Designing a minibinder for a Catenovulum nucleotidyltransferase domain

How does a small protein grip a surface where oily and charged side chains lie side by side? It has to cover the oily ones without leaving the charges cut off from both water and a partner. This is the problem posed by a mostly helical site on our target, a polymerase beta nucleotidyltransferase domain-containing protein from Catenovulum.

Target sequence: MIIERLKEILNQQPELEIAILYGSAVNGKMRPDSDVDIAVLFNQPLNTSQKLTLASQLEKQLNRSIDLTDLSNLNGTILKQVLSKGVVLIENDKDAKEKLISKMIYNQADMMPYVIRTLKERQKRFLHG

Starting binder: SEKWERYKEELEELMREFKSPSIQDVLRFIYDLVEFYMENPDDEELEEKIEEIAEDLFFLLNR

The predicted pose of the binder on its target:
Amino acid sequence: MIIERLKEILNQQPELEIAILYGSAVNGKMRPDSDVDIAVLFNQPLNTSQKLTLASQLEKQLNRSIDLTDLSNLNGTILKQVLSKGVVLIENDKDAKEKLISKMIYNQADMMPYVIRTLKERQKRFLHG
Amino acid sequence: SEKWERYKEELEELMREFKSPSIQDVLRFIYDLVEFYMENPDDEELEEKIEEIAEDLFFLLNR
């Protein structure tokens, strides 16, 4: 029920590319007094005013506390958790989701580009191949 | 090993399926890591990292 209402409100946002429900709402029993954790991606990062406006709209219409996060600002372990364990509510741009997946993988790899370059250079010296 | 050959096959299949430049880039990145590891299999830390990121990507692309 809350998921369907979330989708209805979020579908009214014309520049919204992705919306993901995560946290307690998807990990287990959601309590009436806990925040609803929602991650969103618009075609441009949200400024503080835009985040507050959208969060207030959601809170009013859902009669629930909303913790709104801009996906463009997430990195590392948190980005991985949202993408892997969250429930995708809206996906209006498949390329945007794929960019987030790429970002998450490179975050997990950390220094791997430097590692692979170094290992290839060592391989060339020893194997001449 | 057969595991690493299966990783390469899965990555090649995903390269045919996902056309976006960002997914292509990360698929090729992991593919290069797998090939490098297969030629230099003594690096346990590299092995674990490659497994982690490959399995995460496979899961997220829903294969």

The binder has 63 residues, so every residue numbered higher here belongs to the target. At the start, binder helix 2 lays V26, F29 and I30 along the target's I105, Y106 and A109, while helix 3 sets L60 against a largely nonpolar patch and pairs D56 with K80. All structures and outcomes here are computed, not measured, and may be mistaken.

What happens with S to K at position 22, D to Y at 32, E to Q at 39 and D to E at 56?

Result: Binding is predicted to be greatly impaired. The longer E56 still touches K80 and reaches M104, but the salt bridge is gone, which suggests that reach matters as well as charge. A new contact between Y32 and Q123 does not rescue the variant.

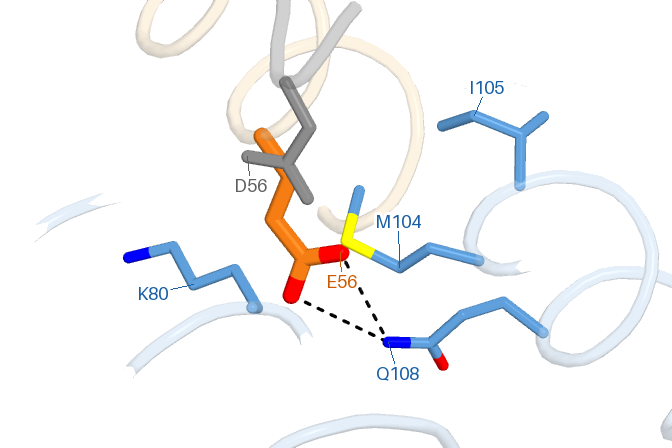
D to E at position 56, with the old side chain gray, the new one orange and target K80, M104 and Q108 blue. Dashes in these pictures mark polar contacts in a single prediction; the description keeps to bonds found in a majority of the models.

What about L to I at position 33, K to L at 49, E to M at 52 and D to N at 56?

Result: These edits are predicted to impair binding severely, and no reliable bound structure emerges. Helix 3 gives up both acids near the target's K80, a possible cause.

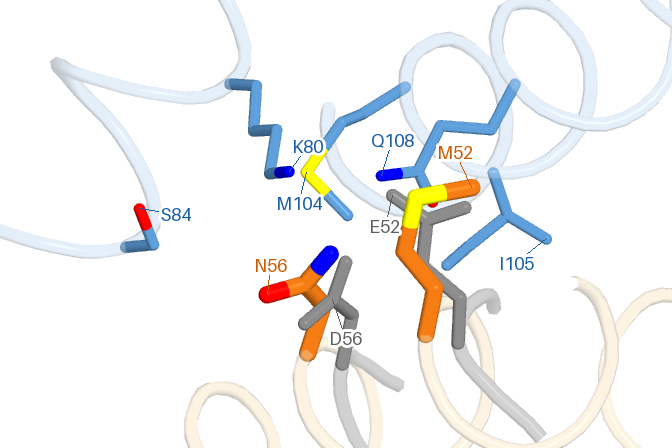
D to N at position 56 and E to M at 52, near target K80 and Q108.

How does the binder take F to V at position 29, F to I at 36, E to S at 39 and L to W at 60?

Result: Predicted binding falls steeply, and the binder's placement is uncertain. The rings that covered Y106, A109 and L119 are gone, and tryptophan may crowd the patch around L83 and I101.

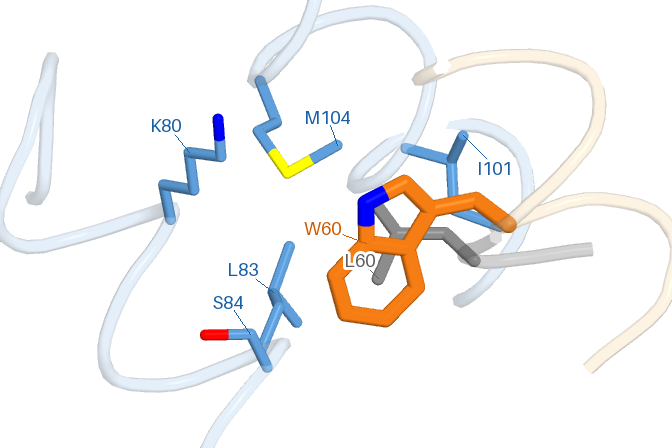
L to W at position 60, beside target L83, S84, I101 and M104.

What follows from V to A at position 26, K to S at 49, E to K at 52 and L to N at 61?

Result: A large impairment is predicted, with no dependable pose. V26 lay against I105 and Y106, and alanine probably covers them less well, though any of the edits could contribute.

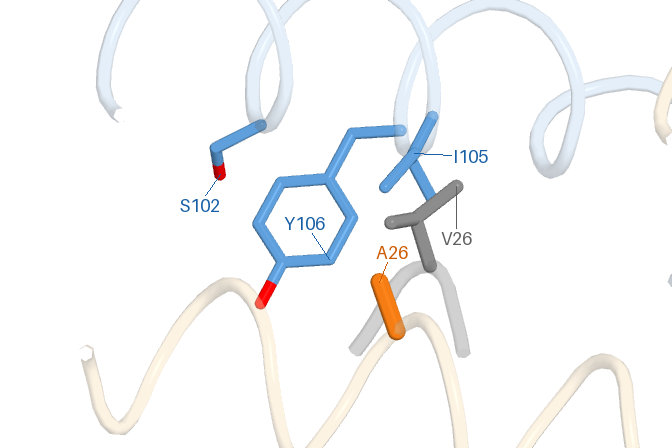
V to A at position 26, facing target S102, I105 and Y106.

And F to I at position 29, L to I at 46, E to K at 52 and L to V at 57?

Result: Binding is predicted to suffer badly, and the complex cannot be modelled with confidence. F29 met Y106 and A109, and L57 met I105. Their smaller, beta-branched replacements may suit both these contacts and the helices less well.

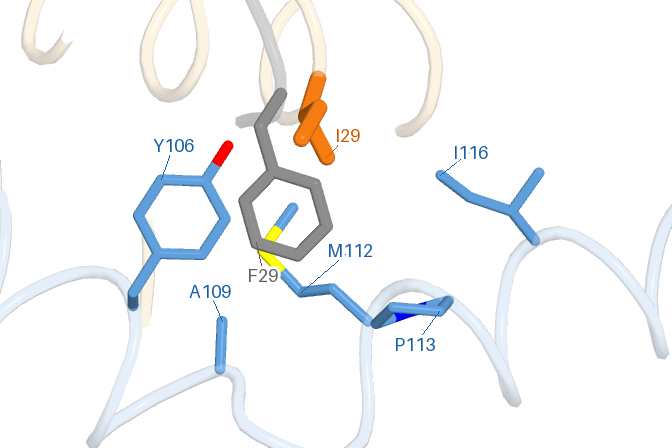
F to I at position 29, near target Y106 and A109.

What comes of E to M at position 2, I to A at 23, F to R at 29 and L to Y at 33?

Result: This set is predicted to impair binding heavily and yields no trustworthy arrangement. Arginine brings a charge to where F29 covered Y106 and A109, plausibly a poor exchange.

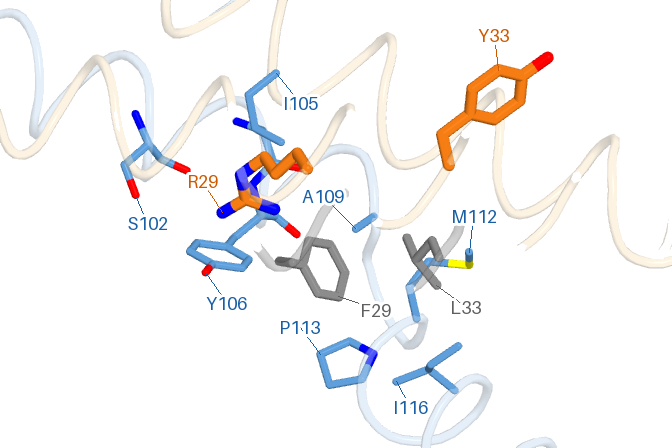
F to R at position 29 and L to Y at 33, overlaid on the earlier pose near target Y106, A109 and M112.

What would you expect from L to Y at position 33, F to M at 36, K to Q at 49 and I to L at 53?

Result: The variant is predicted to improve binding and becomes the current lead, with all four edits. L33 only grazed M112, whereas the larger Y33 reaches V115 and L119. Q49 keeps M112 and hydrogen-bonds to the backbone of V115, L53 trades I105 for M112, and M36 stays on L119. Fuller coverage of this nonpolar stretch may explain the joint gain.

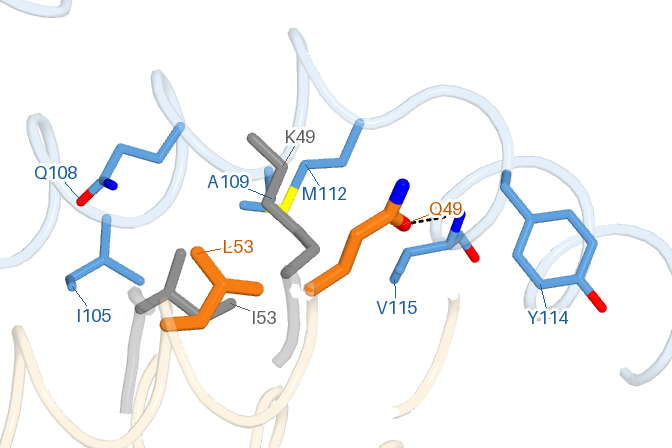
I to L at position 53 and K to Q at 49, beside target Q108, M112 and V115.

How does this lead respond to D to R at position 43 and L to K at 60?

Result: Predicted binding drops sharply, leaving no credible pose. Loop residue D43 had no lasting contact, so suspicion falls on putting a charge where L60 met L83, I101 and M104.

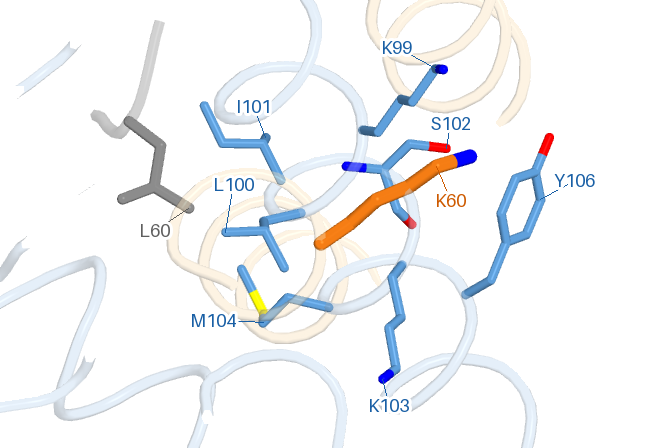
L to K at position 60, overlaid on the earlier pose near target I101 and M104.

What about F to L at position 29, M to T at 36, L to M at 60 and R to I at 63?

Result: The combination is predicted to impair binding. M60 keeps leucine's partners, but L29 loses A109 and T36 loses L119. I63, lacking a polar side chain, gives up arginine's hydrogen bonds to the backbone of L83, S84 and G86.

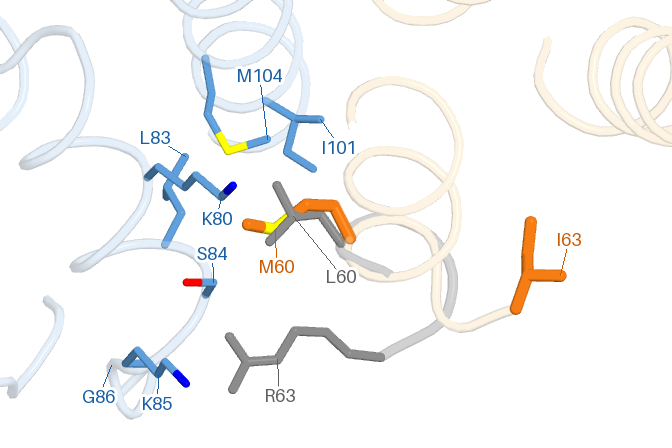
L to M at position 60 and R to I at 63, near target L83, S84, G86 and I101.

What happens with S to A at position 22, I to A at 23, F to Y at 59 and R to Q at 63?

Result: Binding is predicted to improve, and these edits all join the current lead. Y59, with its added hydroxyl, gains a hydrogen bond to the backbone of S84, while Q63 retains backbone bonds to L83 and S84. Early in helix 2, the alanines still touch K99 and E98, so small side chains seem sufficient there.

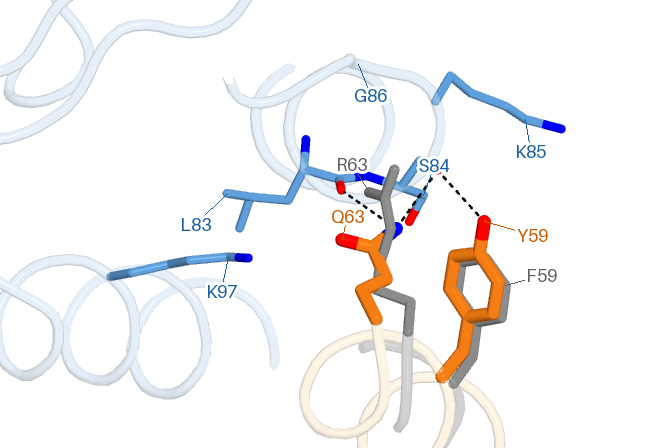
R to Q at position 63 and F to Y at 59, beside target L83, S84 and K85.

And D to E at position 43, L to R at 46, D to N at 56 and L to Y at 57?

Result: A severe loss of binding is predicted, without a reliable structure. Neutral N56 cannot form a salt bridge with K80, and the leucines that lay on Y114, V115 and I105 give way to larger, more polar residues that may fit poorly.

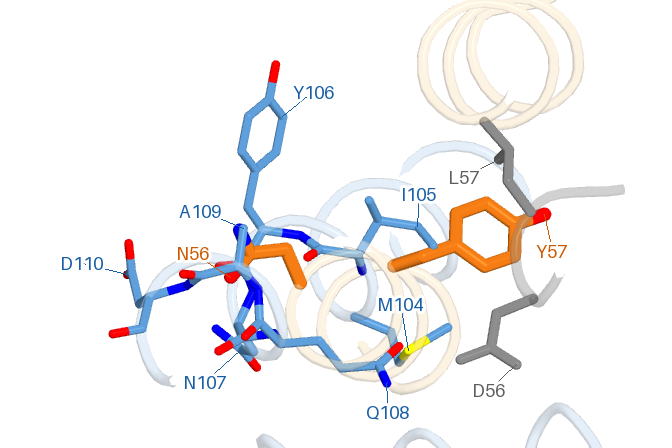
L to Y at position 57 and D to N at 56, overlaid on the earlier pose near target I105 and Q108.

What follows from Y to F at position 33, L to M at 46, Q to V at 49 and L to Y at 53?

Result: Together they are predicted to impair binding greatly. Y53 gains backbone hydrogen bonds to Q108 and A109 but leaves M112, and V49 cannot make glutamine's bond to V115. The target's R122 also loses its bonds to M36 and E39, hinting at a wider disturbance.

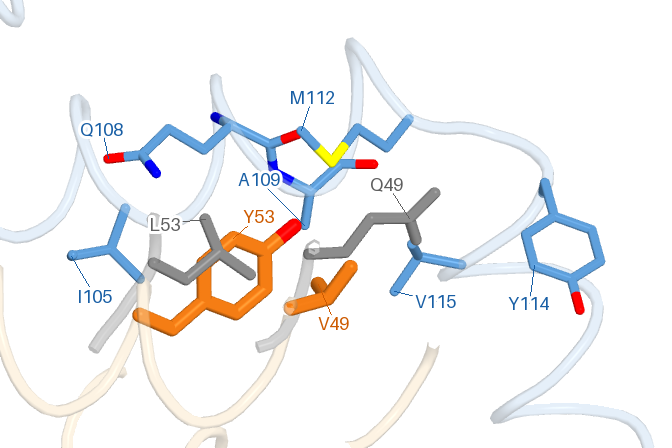
L to Y at position 53 and Q to V at 49, near target Q108, A109 and V115.

How do A to T at position 22 and L to F at 46 fare?

Result: Modelled binding is much weaker, and the pose is unresolved. A22 rested on K99, and L46 on Y114 and V115. Either spot may lack room for the new shape.

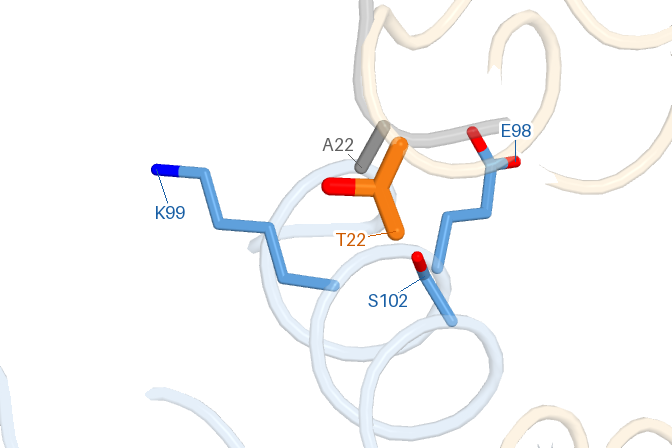
A to T at position 22, overlaid on the earlier pose near target E98, K99 and S102.

What comes of V to Y at position 26, D to Y at 56, L to P at 57 and Q to L at 63?

Result: The edits are predicted to impair binding drastically, with no convincing placement. Proline probably disrupts helix 3 where L57 met I105, and the side chains that bonded to K80 and to the backbone of L83 and S84 are removed.

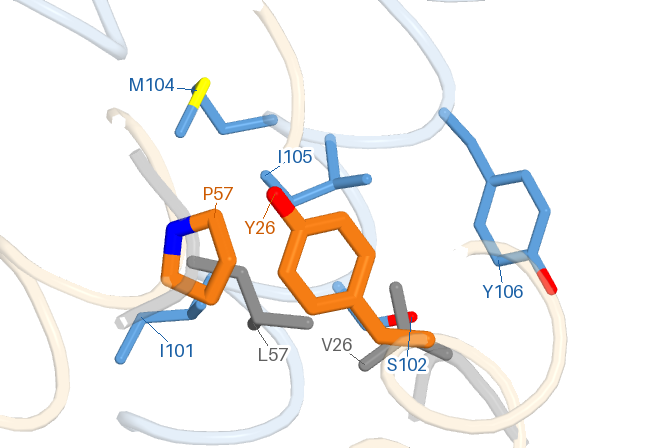
V to Y at position 26 and L to P at 57, overlaid on the earlier pose near target I105 and Y106.

What would you expect from M to T at position 36 and D to N at 56?

Result: Binding is predicted to be strongly impaired, and the binder shifts. N56 keeps the hydrogen bond to Q108 but loses the K80 salt bridge, while the shorter T36 holds R122 but lets go of T118 and L119. Either loss could be responsible.

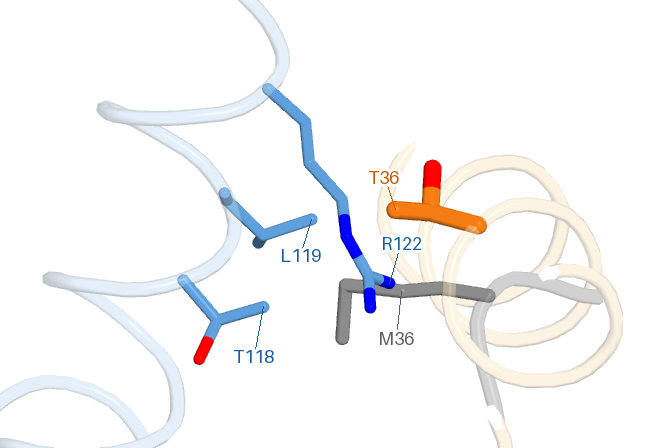
M to T at position 36, beside target T118, L119 and R122.

And M to F at position 36 with E to K at 52?

Result: Predicted binding is essentially unchanged, so the current lead stays. F36 touches only T118, and K52 remains on M112 but turns a salt bridge with K80 into a meeting of like charges. The contacts do not explain why this costs so little.

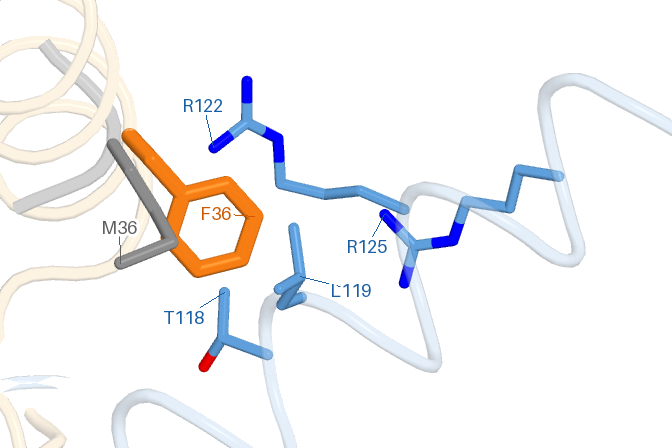
M to F at position 36, near target T118, L119 and R122.

What about F to V at position 18, D to L at 25, L to K at 46 and L to M at 53?

Result: A major impairment is predicted, and no firm pose is found. Leucine cannot replace the side-chain hydrogen bond from D25 to Y106, and lysine may suit Y114 and V115 less well than L46 did.

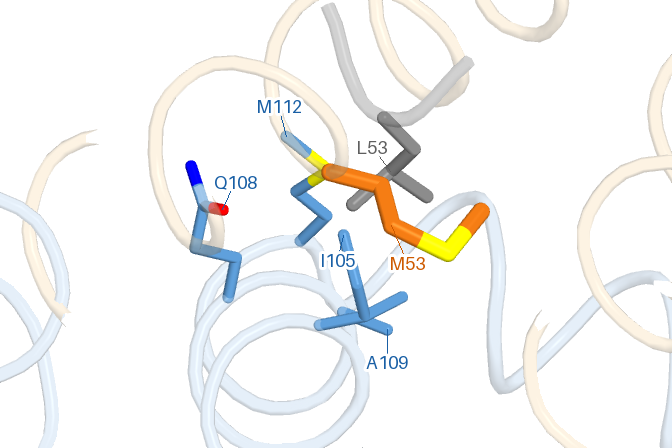
L to M at position 53, facing target Q108, A109 and M112.

What happens with F to H at position 18 and L to A at 60?

Result: The pair is predicted to improve binding, and both edits enter the current lead. Loop residue H18 hydrogen-bonds to E98, which phenylalanine could only touch. A60 keeps just I101, but Y59 now reaches L83 and the backbone of K85, and D56 meets S84. The smaller residue may let helix 3 settle closer, although neither edit is tested alone.

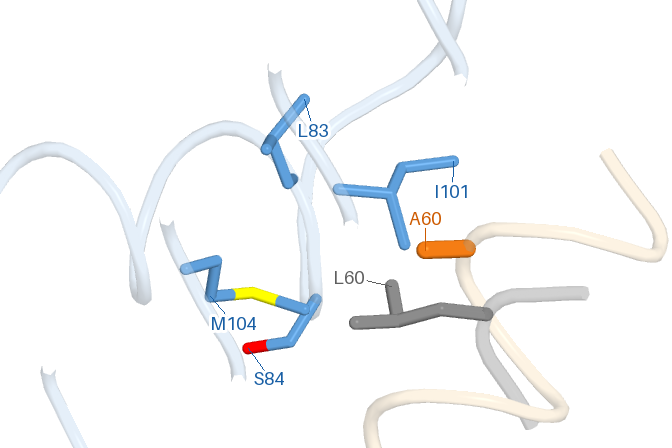
L to A at position 60, beside target L83, S84, I101 and M104.

This variant is the best overall and is predicted to bind far better than the start. It carries H18, A22, A23, Y33, M36, Q49, L53, Y59, A60 and Q63.

Final binder: SEKWERYKEELEELMREHKSPAAQDVLRFIYDYVEMYMENPDDEELEEQIEELAEDLFYALNQ

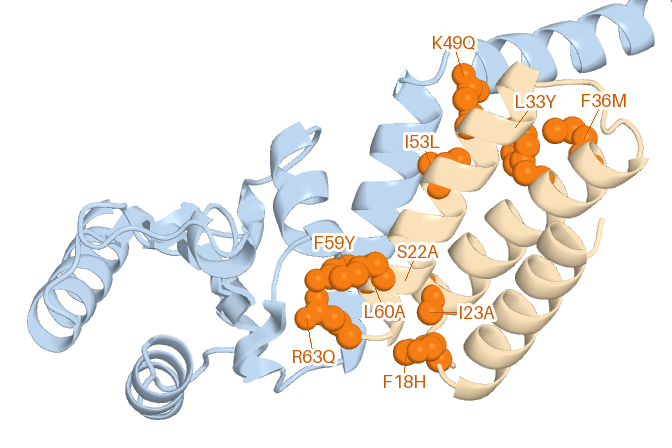
The final complex, with the target pale blue, the binder pale orange and side chains that differ from the start as orange spheres.

So what does this target want? Because edits always come in groups, the answer for any one position is an inference. The predictions favor a nonpolar center, with V26, F29, I30, L53 and L57 covering the target helix from I105 to M112. Beyond it they favor Y33 on V115 and a sizable nonpolar residue, M or F, at position 36.

Around that center they favor well-placed polar groups: the short acid D56 at K80, H18 at E98, and Q49, Y59 and Q63 bonding to the target's backbone. Alanine suits positions 22, 23 and 60. The predictions argue against replacing F29, L46, D56 or L57, even with close relatives, and against threonine at position 36 or tryptophan or lysine at 60.